# Nanobody Recognition of a Helix-and-Strand Surface of MraZ

The starting nanobody covered a surface of the bacterial transcriptional regulator MraZ where helices, bearing both hydrophobic and charged side chains, meet β-strands and loops.

Target: MFLGTYTPKLDDKGRLTLPAKFRDALAGGLMVTKSQDHSLAVYPRAAFEQLARRASKAPRSNPEARAFLRNLAAGTDEQHPDSQGRITLSADHRRYASLSKDCVVIGAVDYLEIWDAQAWQNYQQIHEENFSAASDEALGDIF

Starting nanobody: EVQLVESGGGVVQPGGSLRLSCVASRIISELDPMAWYRQTPGNQRDWLATILGNFMADYADSVKGRFTVSRDNAKNTVYLQMNSLRPEDTALYYCRDVLDDYWGQGTLVTVSS

The predicted pose of the binder on its target:
Amino acid sequence: MFLGTYTPKLDDKGRLTLPAKFRDALAGGLMVTKSQDHSLAVYPRAAFEQLARRASKAPRSNPEARAFLRNLAAGTDEQHPDSQGRITLSADHRRYASLSKDCVVIGAVDYLEIWDAQAWQNYQQIHEENFSAASDEALGDIF
Amino acid sequence: EVQLVESGGGVVQPGGSLRLSCVASRIISELDPMAWYRQTPGNQRDWLATILGNFMADYADSVKGRFTVSRDNAKNTVYLQMNSLRPEDTALYYCRDVLDDYWGQGTLVTVSS
């Protein structure tokens, strides 16, 4: 279970130190994939293997399971944290998420997210306004 | 073993919006993909969208750009936001637990002037 918000820094070599709290769950390896919100999703390698096993056993009447596995695998990079709990984010992933030095790592229960810090702040403002749904705030984004 | 209940269907004019909900009877892992389908009379169920967690979504070409799937684990709910609705979107809408192959009973959407 991944919970909480952390603000690690990305170093000049593209390395990010994972929160110590998450390292046991990720010690057996982890997968990094692109998220639709232009962030990165990180989850245990064991969870990917379980998904792959279940999808590979899907009957032919369930082609969505095979398509799901293909799309997931195509965008996913496998990593093993080093002895200091660091992973190296690929240049493609860093570009996709527009990562600068300041990053945010967010627990999303069964996986975690890596965001550029400014992008996360902007995302929260938009969704905070949508959530309050008081509807009266004409919401030109002040940022 | 898992019951999926769709809601939020109704009658809307062309160009309008609806948000469908799918609530599961027990906690489903975010790492179990969920999907939306629709069915018109006399036809097979058409796949619309699949979501994994709240980070990876795929869409059928017919709804890409108009429909958005999302997920709220705290509420054990998957959503389908439908914008710019057209008369051809009239259908019975289902959610599905893709890997365990559970289906809901559906919620009816009617797009009519």
């Amino acid at each position: 279970m991944f919970l909480g918000t952390y603000t690690p820094k990305l170093d000049d070599k593209g390395r990010l130190t994972l929160p110590a709290k998450f390292r046991d769950a990720l010690a057996g390896g982890l997968m990094v994939t692109k998220s639709q919100d232009h962030s990165l999703a990180v989850y245990p390698r064991a969870a990917f293997e379980q998904l792959a096993r279940r999808a590979s056993k899907a009957p032919r009447s369930n082609p969505e399971a095979r398509a799901f596995l293909r799309n997931l695998a195509a965008g996913t990079d496998e990593q093993h944290p080093d002895s200091q709990g660091r992973i190296t984010l690929s240049a493609d992933h860093r570009r996709y998420a527009s990562l600068s030095k300041d990053c945010v790592v967010i627990g999303a229960v069964d996986y975690l997210e890596i965001w550029d810090a400014q992008a996360w702040q902007n995302y929260q403002q938009i969704h905070e306004e949508n959530f309050s749904a008081a509807s009266d705030e004409a919401l030109g984004d002040i940022f | 073993e898992v019951q999926l209940v769709e809601s939020g269907g109704g009658v809307v004019q062309p160009g309008g919006s609806l948000r469908l909900s799918c609530v599961a009877s027990r906690i489903i892992s975010e790492l179990d993909p969920m999907a939306w389908y629709r069915q018109t009379p006399g036809n097979q169920r058409d796949w619309l969208a699949t979501i994994l967690g709240n980070f990876m979504a795929d869409y059928a070409d017919s709804v890409k750009g108009r429909f958005t799937v999302s997920r709220d684990n705290a509420k054990n709910t998957v959503y389908l936001q439908m914008n710019s609705l057209r008369p051809e979107d009239t259908a019975l809408y289902y959610c599905r637990d893709v890997l365990d192959d559970y289906w809901g009973q559906g919620t009816l959407v009617t797009v009519s002037s």

Structures and binding outcomes alike were computed, and none was measured. Each step mutated the best nanobody so far, termed the reference, and was compared with it. Numbering is sequential along each chain rather than by an antibody scheme.

## Step 1

The CDR3 mutations p.Val98Ile and p.Leu99Trp were predicted to diminish binding sharply, and the reference stood. Binder residues 98 and 99 had rested on target Ala65, the latter also on Arg54 and Ala55. The variant found no reliable pose, perhaps because the larger side chains crowded these helices.

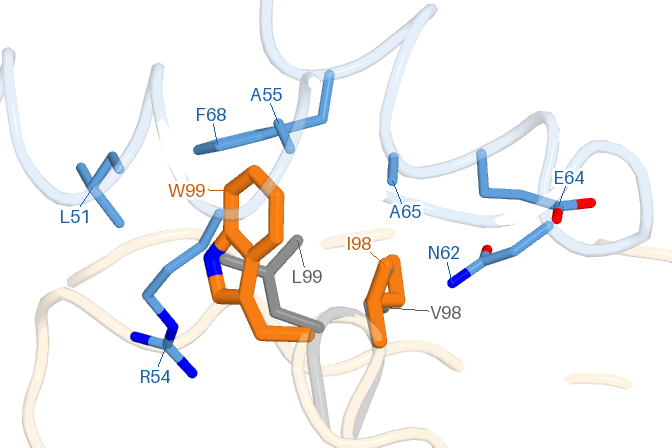
Mutations p.Leu99Trp and p.Val98Ile overlaid on the reference pose, with old side chains gray, new ones orange and target residues, including Ala55 and Ala65, blue. Dashes in these pictures mark polar contacts in a single prediction; the description keeps to bonds found in a majority of the models.

## Step 2

With p.Leu31Trp and p.Leu99Met, the design came out ahead in the prediction and became the reference. In CDR1, tryptophan kept leucine's contact with target Asp110, added Tyr43 and Ala47, and formed a backbone hydrogen bond with Arg54. Flexible methionine retained its predecessor's partners and reached target Phe68. The broader packing plausibly outweighed hydrogen bonds lost elsewhere.

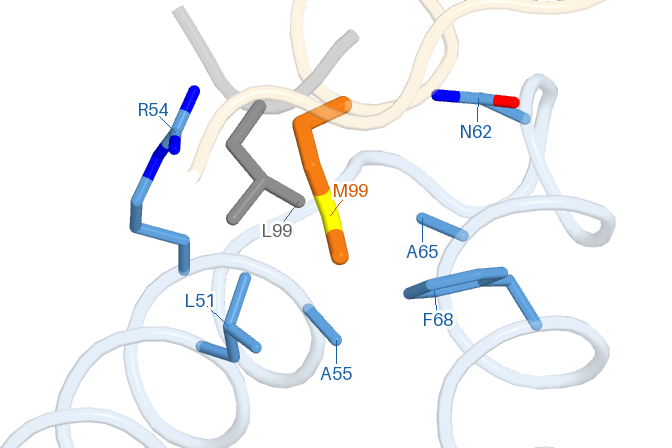
Mutation p.Leu99Met beside target Arg54, Ala55, Ala65 and Phe68.

## Step 3

The CDR2 pair p.Phe55Ser and p.Tyr59Glu scored far below the reference and was discarded. Binder Phe55 had lain against target Ala41, Tyr43 and Tyr111, whereas binder Tyr59 only grazed Gln36. No dependable pose emerged, and losing the phenyl ring seems the likelier cause.

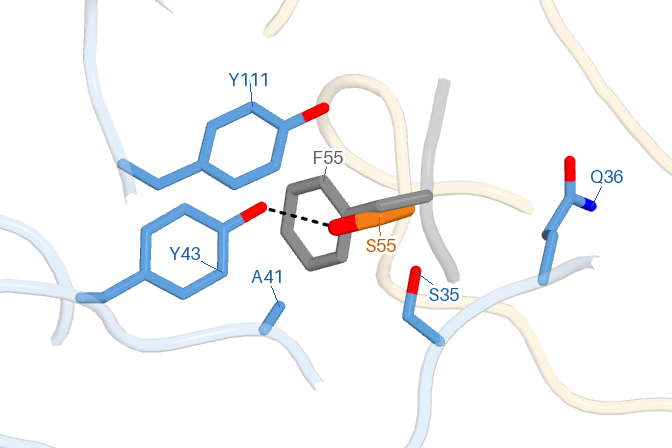
Mutation p.Phe55Ser beside target Ala41, Tyr43 and Tyr111.

## Step 4

Combining p.Thr50Asp with p.Arg96Asn was predicted to bind much worse, leaving the reference unchanged. Binder Thr50 had touched target Phe68, and binder Arg96 had formed a salt bridge with Glu64. In a different pose, the aspartate paired with target Lys57 and the asparagine hydrogen-bonded to Arg60, apparently poor compensation.

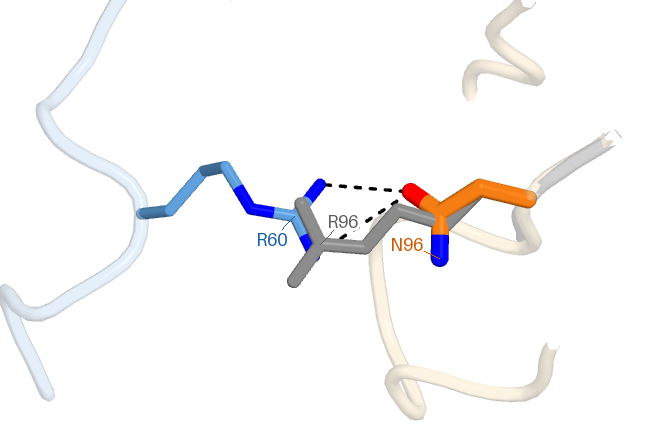
Mutation p.Arg96Asn near target Arg60, with the old binder overlaid on the new pose.

## Step 5

The variant carrying p.Thr50Tyr, p.Phe55Gln and p.Asp58Ser was far inferior by the score and was dropped. Tyrosine maintained contact with target Phe68, and position 58 stayed marginal. Glutamine hydrogen-bonded to target Ser35 and still touched Tyr111 but lost Ala41 and Tyr43, suggesting that an amide could not replace the ring's packing.

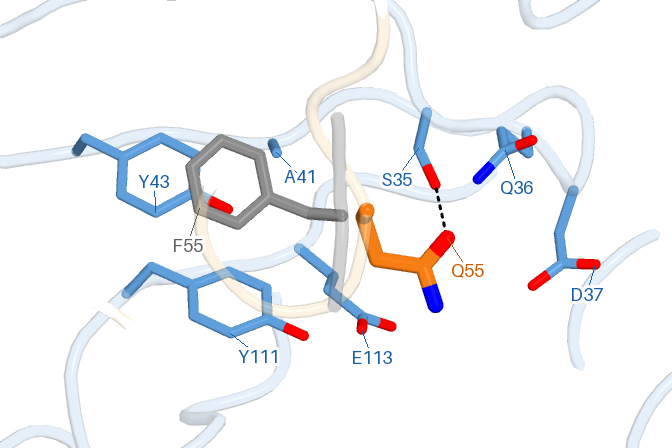
Mutation p.Phe55Gln beside target Ser35, Tyr43 and Tyr111.

## Step 6

Introducing p.Phe55Leu and p.Met99Pro left the design far behind in the prediction, and neither was kept. No credible pose was obtained. Leucine offered less surface to the target's tyrosines, while proline removed methionine's reach and constrained CDR3; either could have been responsible.

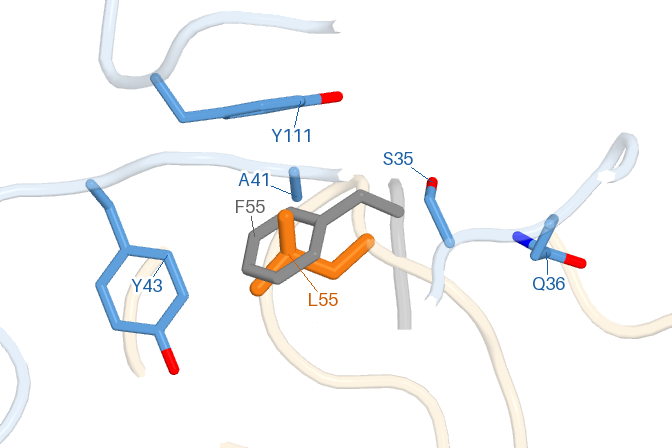
Mutation p.Phe55Leu overlaid on the reference pose near target Tyr43 and Tyr111.

## Step 7

Mutations p.Trp31Val and p.Met56Thr were predicted to diminish binding greatly and were rejected. The variant could not be placed reliably. Short, β-branched side chains probably could not reach target Tyr43 and Ala47 from position 31, or Leu72 from position 56.

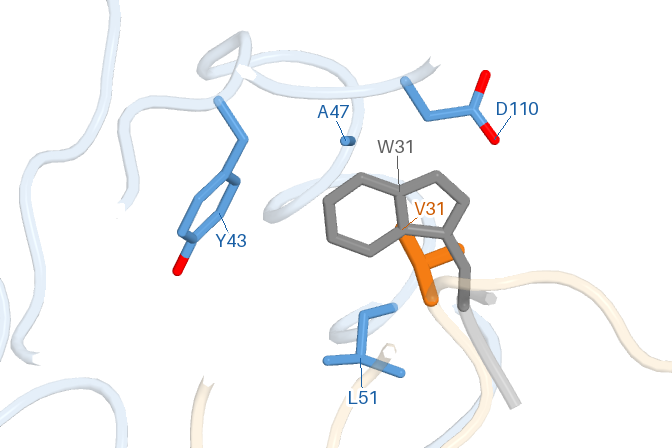
Mutation p.Trp31Val beside target Tyr43, Ala47 and Asp110.

## Step 8

The pair p.Asn54Ser and p.Val98Leu was predicted to boost binding and was carried forward. Serine gave up asparagine's backbone hydrogen bond to target Gln36. Leucine preserved the backbone bond to target Asn62 and, reaching farther than valine, met Glu64, Ala65 and Phe68, which may explain the gain. Framework Tyr37 also regained a hydrogen bond to target Glu64.

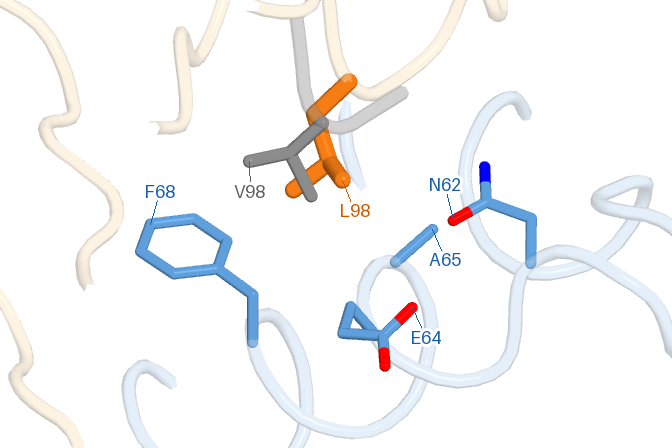
Mutation p.Val98Leu beside target Asn62, Glu64, Ala65 and Phe68.

## Step 9

Together, p.Ser29Tyr, p.Pro33Leu and p.Ala57Pro scored above the reference and replaced it. Position 29 still had no stable partner, and position 57 remained against target Gln36. Position 33 exchanged target Leu51 for Ala65 and Leu69 while keeping Phe68, a hydrophobic patch suited to leucine. The pose also shifted, separating binder Glu30 from like-charged target Asp110 and bringing binder Trp31 against Arg54, so the benefit may have been distributed.

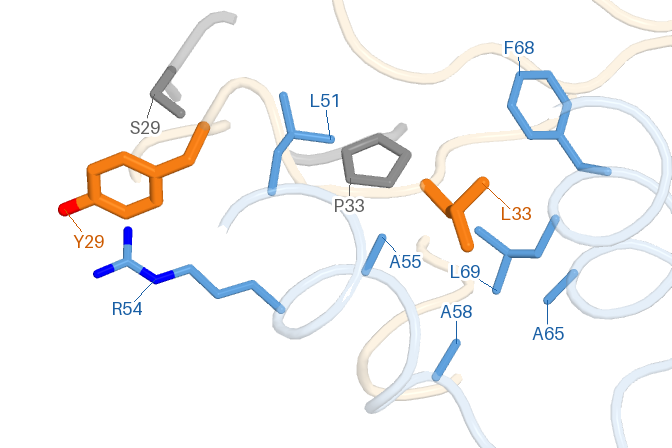
Mutations p.Pro33Leu and p.Ser29Tyr, with target Ala65, Phe68 and Leu69.

## Step 10

The reversions p.Trp31Leu and p.Ser54Asn were predicted to bind worse and were not retained. Leucine lost tryptophan's contact with target Arg54. Asparagine exchanged serine's hydrogen bond to target Tyr43 for bonds to Ser35, Gln36 and Tyr111, but these apparently did not offset the losses, which included binder Leu33's contact with target Leu69.

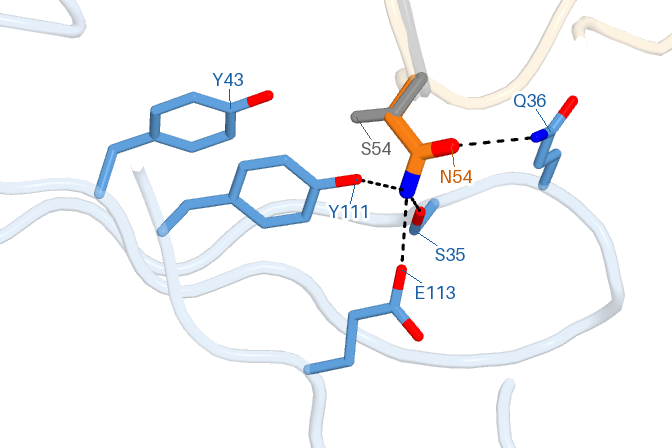
Mutation p.Ser54Asn beside target Ser35, Gln36, Tyr43 and Tyr111.

## Step 11

With p.Leu33Phe and p.Leu52Ile, the design fell far below the reference in score and was set aside. Phenylalanine gained target Leu51 and Ala55 but lost Leu69, while isoleucine and binder Met99 both lost Ala55. The ring may have displaced its neighbours, although the contacts hardly explain so large a decline.

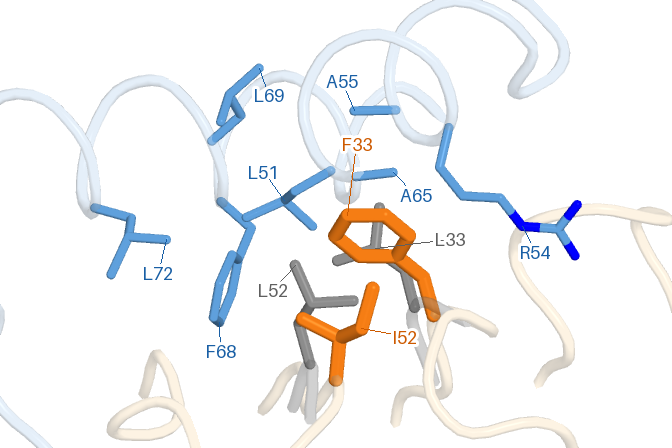
Mutations p.Leu33Phe and p.Leu52Ile beside target Leu51, Ala55, Phe68 and Leu69.

## Step 12

Mutations p.Trp31Tyr and p.Ile51Leu proved inferior by the score, so the reference held. Tyrosine lay against target Leu51 instead of Arg54, and binder position 51 remained peripheral. Binder Leu33 lost target Leu69, and binder Leu52 lost Leu51 and Ala55, suggesting looser packing along the helices.

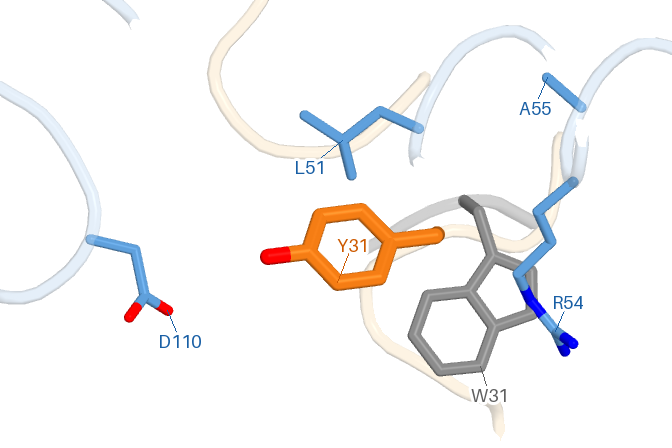
Mutation p.Trp31Tyr beside target Leu51 and Arg54.

## Step 13

The combination of p.Leu33Ala and p.Thr50Ser came out far behind in the prediction and was abandoned. It yielded no trustworthy pose. Both mutations trimmed side chains that had touched target Phe68, presumably leaving that hydrophobic patch poorly covered.

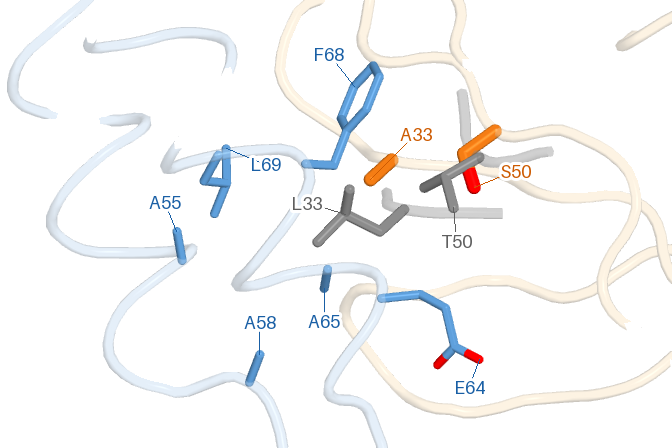
Mutations p.Leu33Ala and p.Thr50Ser beside target Ala65, Phe68 and Leu69.

## Step 14

A variant with p.Trp31Glu and p.Met56Val was predicted to bind much worse and was not adopted. Glutamate touched target Leu51 and Arg54 but formed no salt bridge. Valine kept the main-chain pairing with target Lys34 yet traded Tyr96 for Ser35. Reduced nonpolar surface at both positions was a plausible cause.

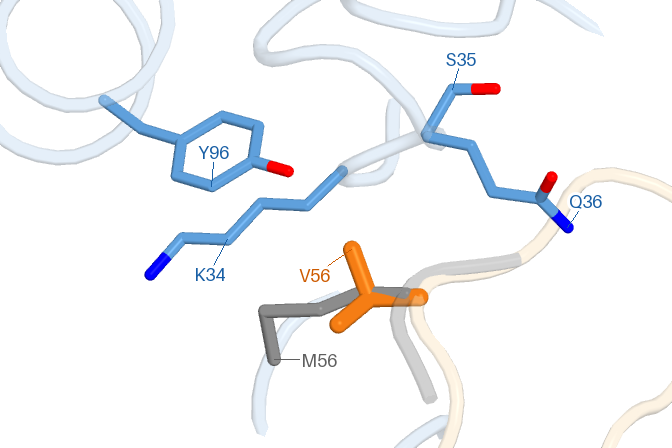
Mutation p.Met56Val beside target Lys34, Ser35 and Tyr96.

## Step 15

The set p.Leu52Ile, p.Phe55Asp and p.Leu98Asn scored far below the reference, which was retained. No convincing pose was found. Binder Phe55 had by then settled among target Thr33, Tyr43, Phe48, Leu51 and Leu72, where a charge would probably be costly. Packing of position 52 on the helices and position 98 on target Ala65 may also have suffered.

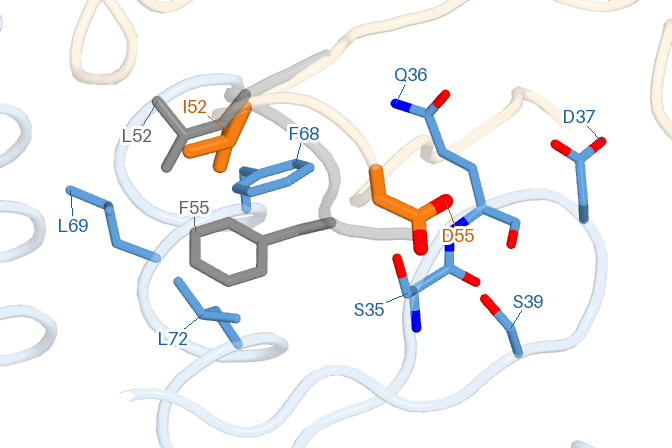
Mutations p.Phe55Asp and p.Leu52Ile overlaid on the reference pose, with target Gln36, Phe68 and Leu72.

## Step 16

Reverting through p.Pro57Ala and p.Met99Leu was predicted to diminish binding markedly, and the reference stayed. Alanine still touched target Gln36, while leucine kept Ala58 but lost Ala55. Binder Gly53 and Ser54 lost hydrogen bonds to target Gln36, Ser35 and Tyr43, hinting that proline had steadied CDR2, though its effect was not isolated.

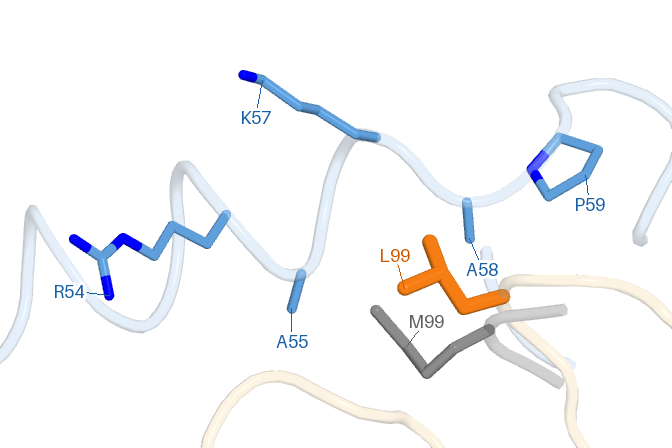
Mutation p.Met99Leu beside target Ala55 and Ala58.

## The resulting interface

The best design arose in step 9 and combined the mutations of steps 2, 8 and 9. It was predicted to bind far better than the starting nanobody, with a confidently modelled interface.

Final nanobody: EVQLVESGGGVVQPGGSLRLSCVASRIIYEWDLMAWYRQTPGNQRDWLATILGSFMPDYADSVKGRFTVSRDNAKNTVYLQMNSLRPEDTALYYCRDLMDDYWGQGTLVTVSS

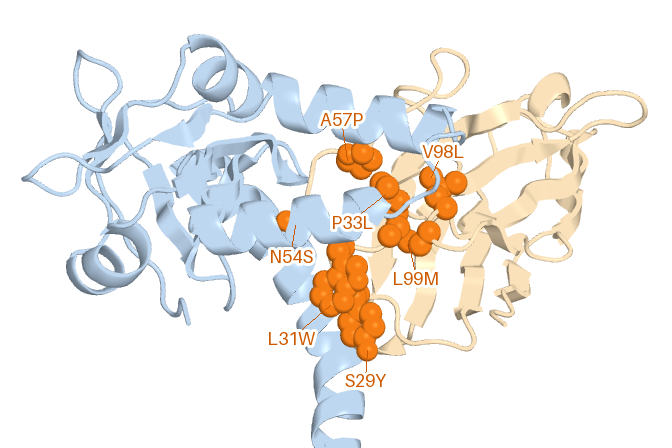
The final complex, with the target pale blue, the binder pale orange and side chains differing from the start as orange spheres.

Because mutations always came in groups, individual preferences remain inferences. The predictions favored hydrophobic coverage of the target's helices: binder Leu33, Thr50 and Leu52 around Phe68, Leu98 on Ala65, flexible Met99 on Ala55 and Ala58, and the broad ring of Trp31 on Arg54.

In CDR2, they favored aromatic Phe55 in the pocket including target Tyr43, Phe48 and Leu72, and long Met56 reaching target Tyr96. Binder Gly53, Ser54 and Met56 formed backbone hydrogen bonds along target Lys34 to Gln36, with Pro57 alongside. Binder Tyr37 and Asp58 added polar links to target Glu64 and Asn71.

The predictions disfavored every variant that replaced Phe55 or Trp31, shortened Met56, or exchanged Leu33 for a smaller or bulkier residue. New hydrogen bonds and salt bridges did not rescue designs that gave up this close nonpolar fit.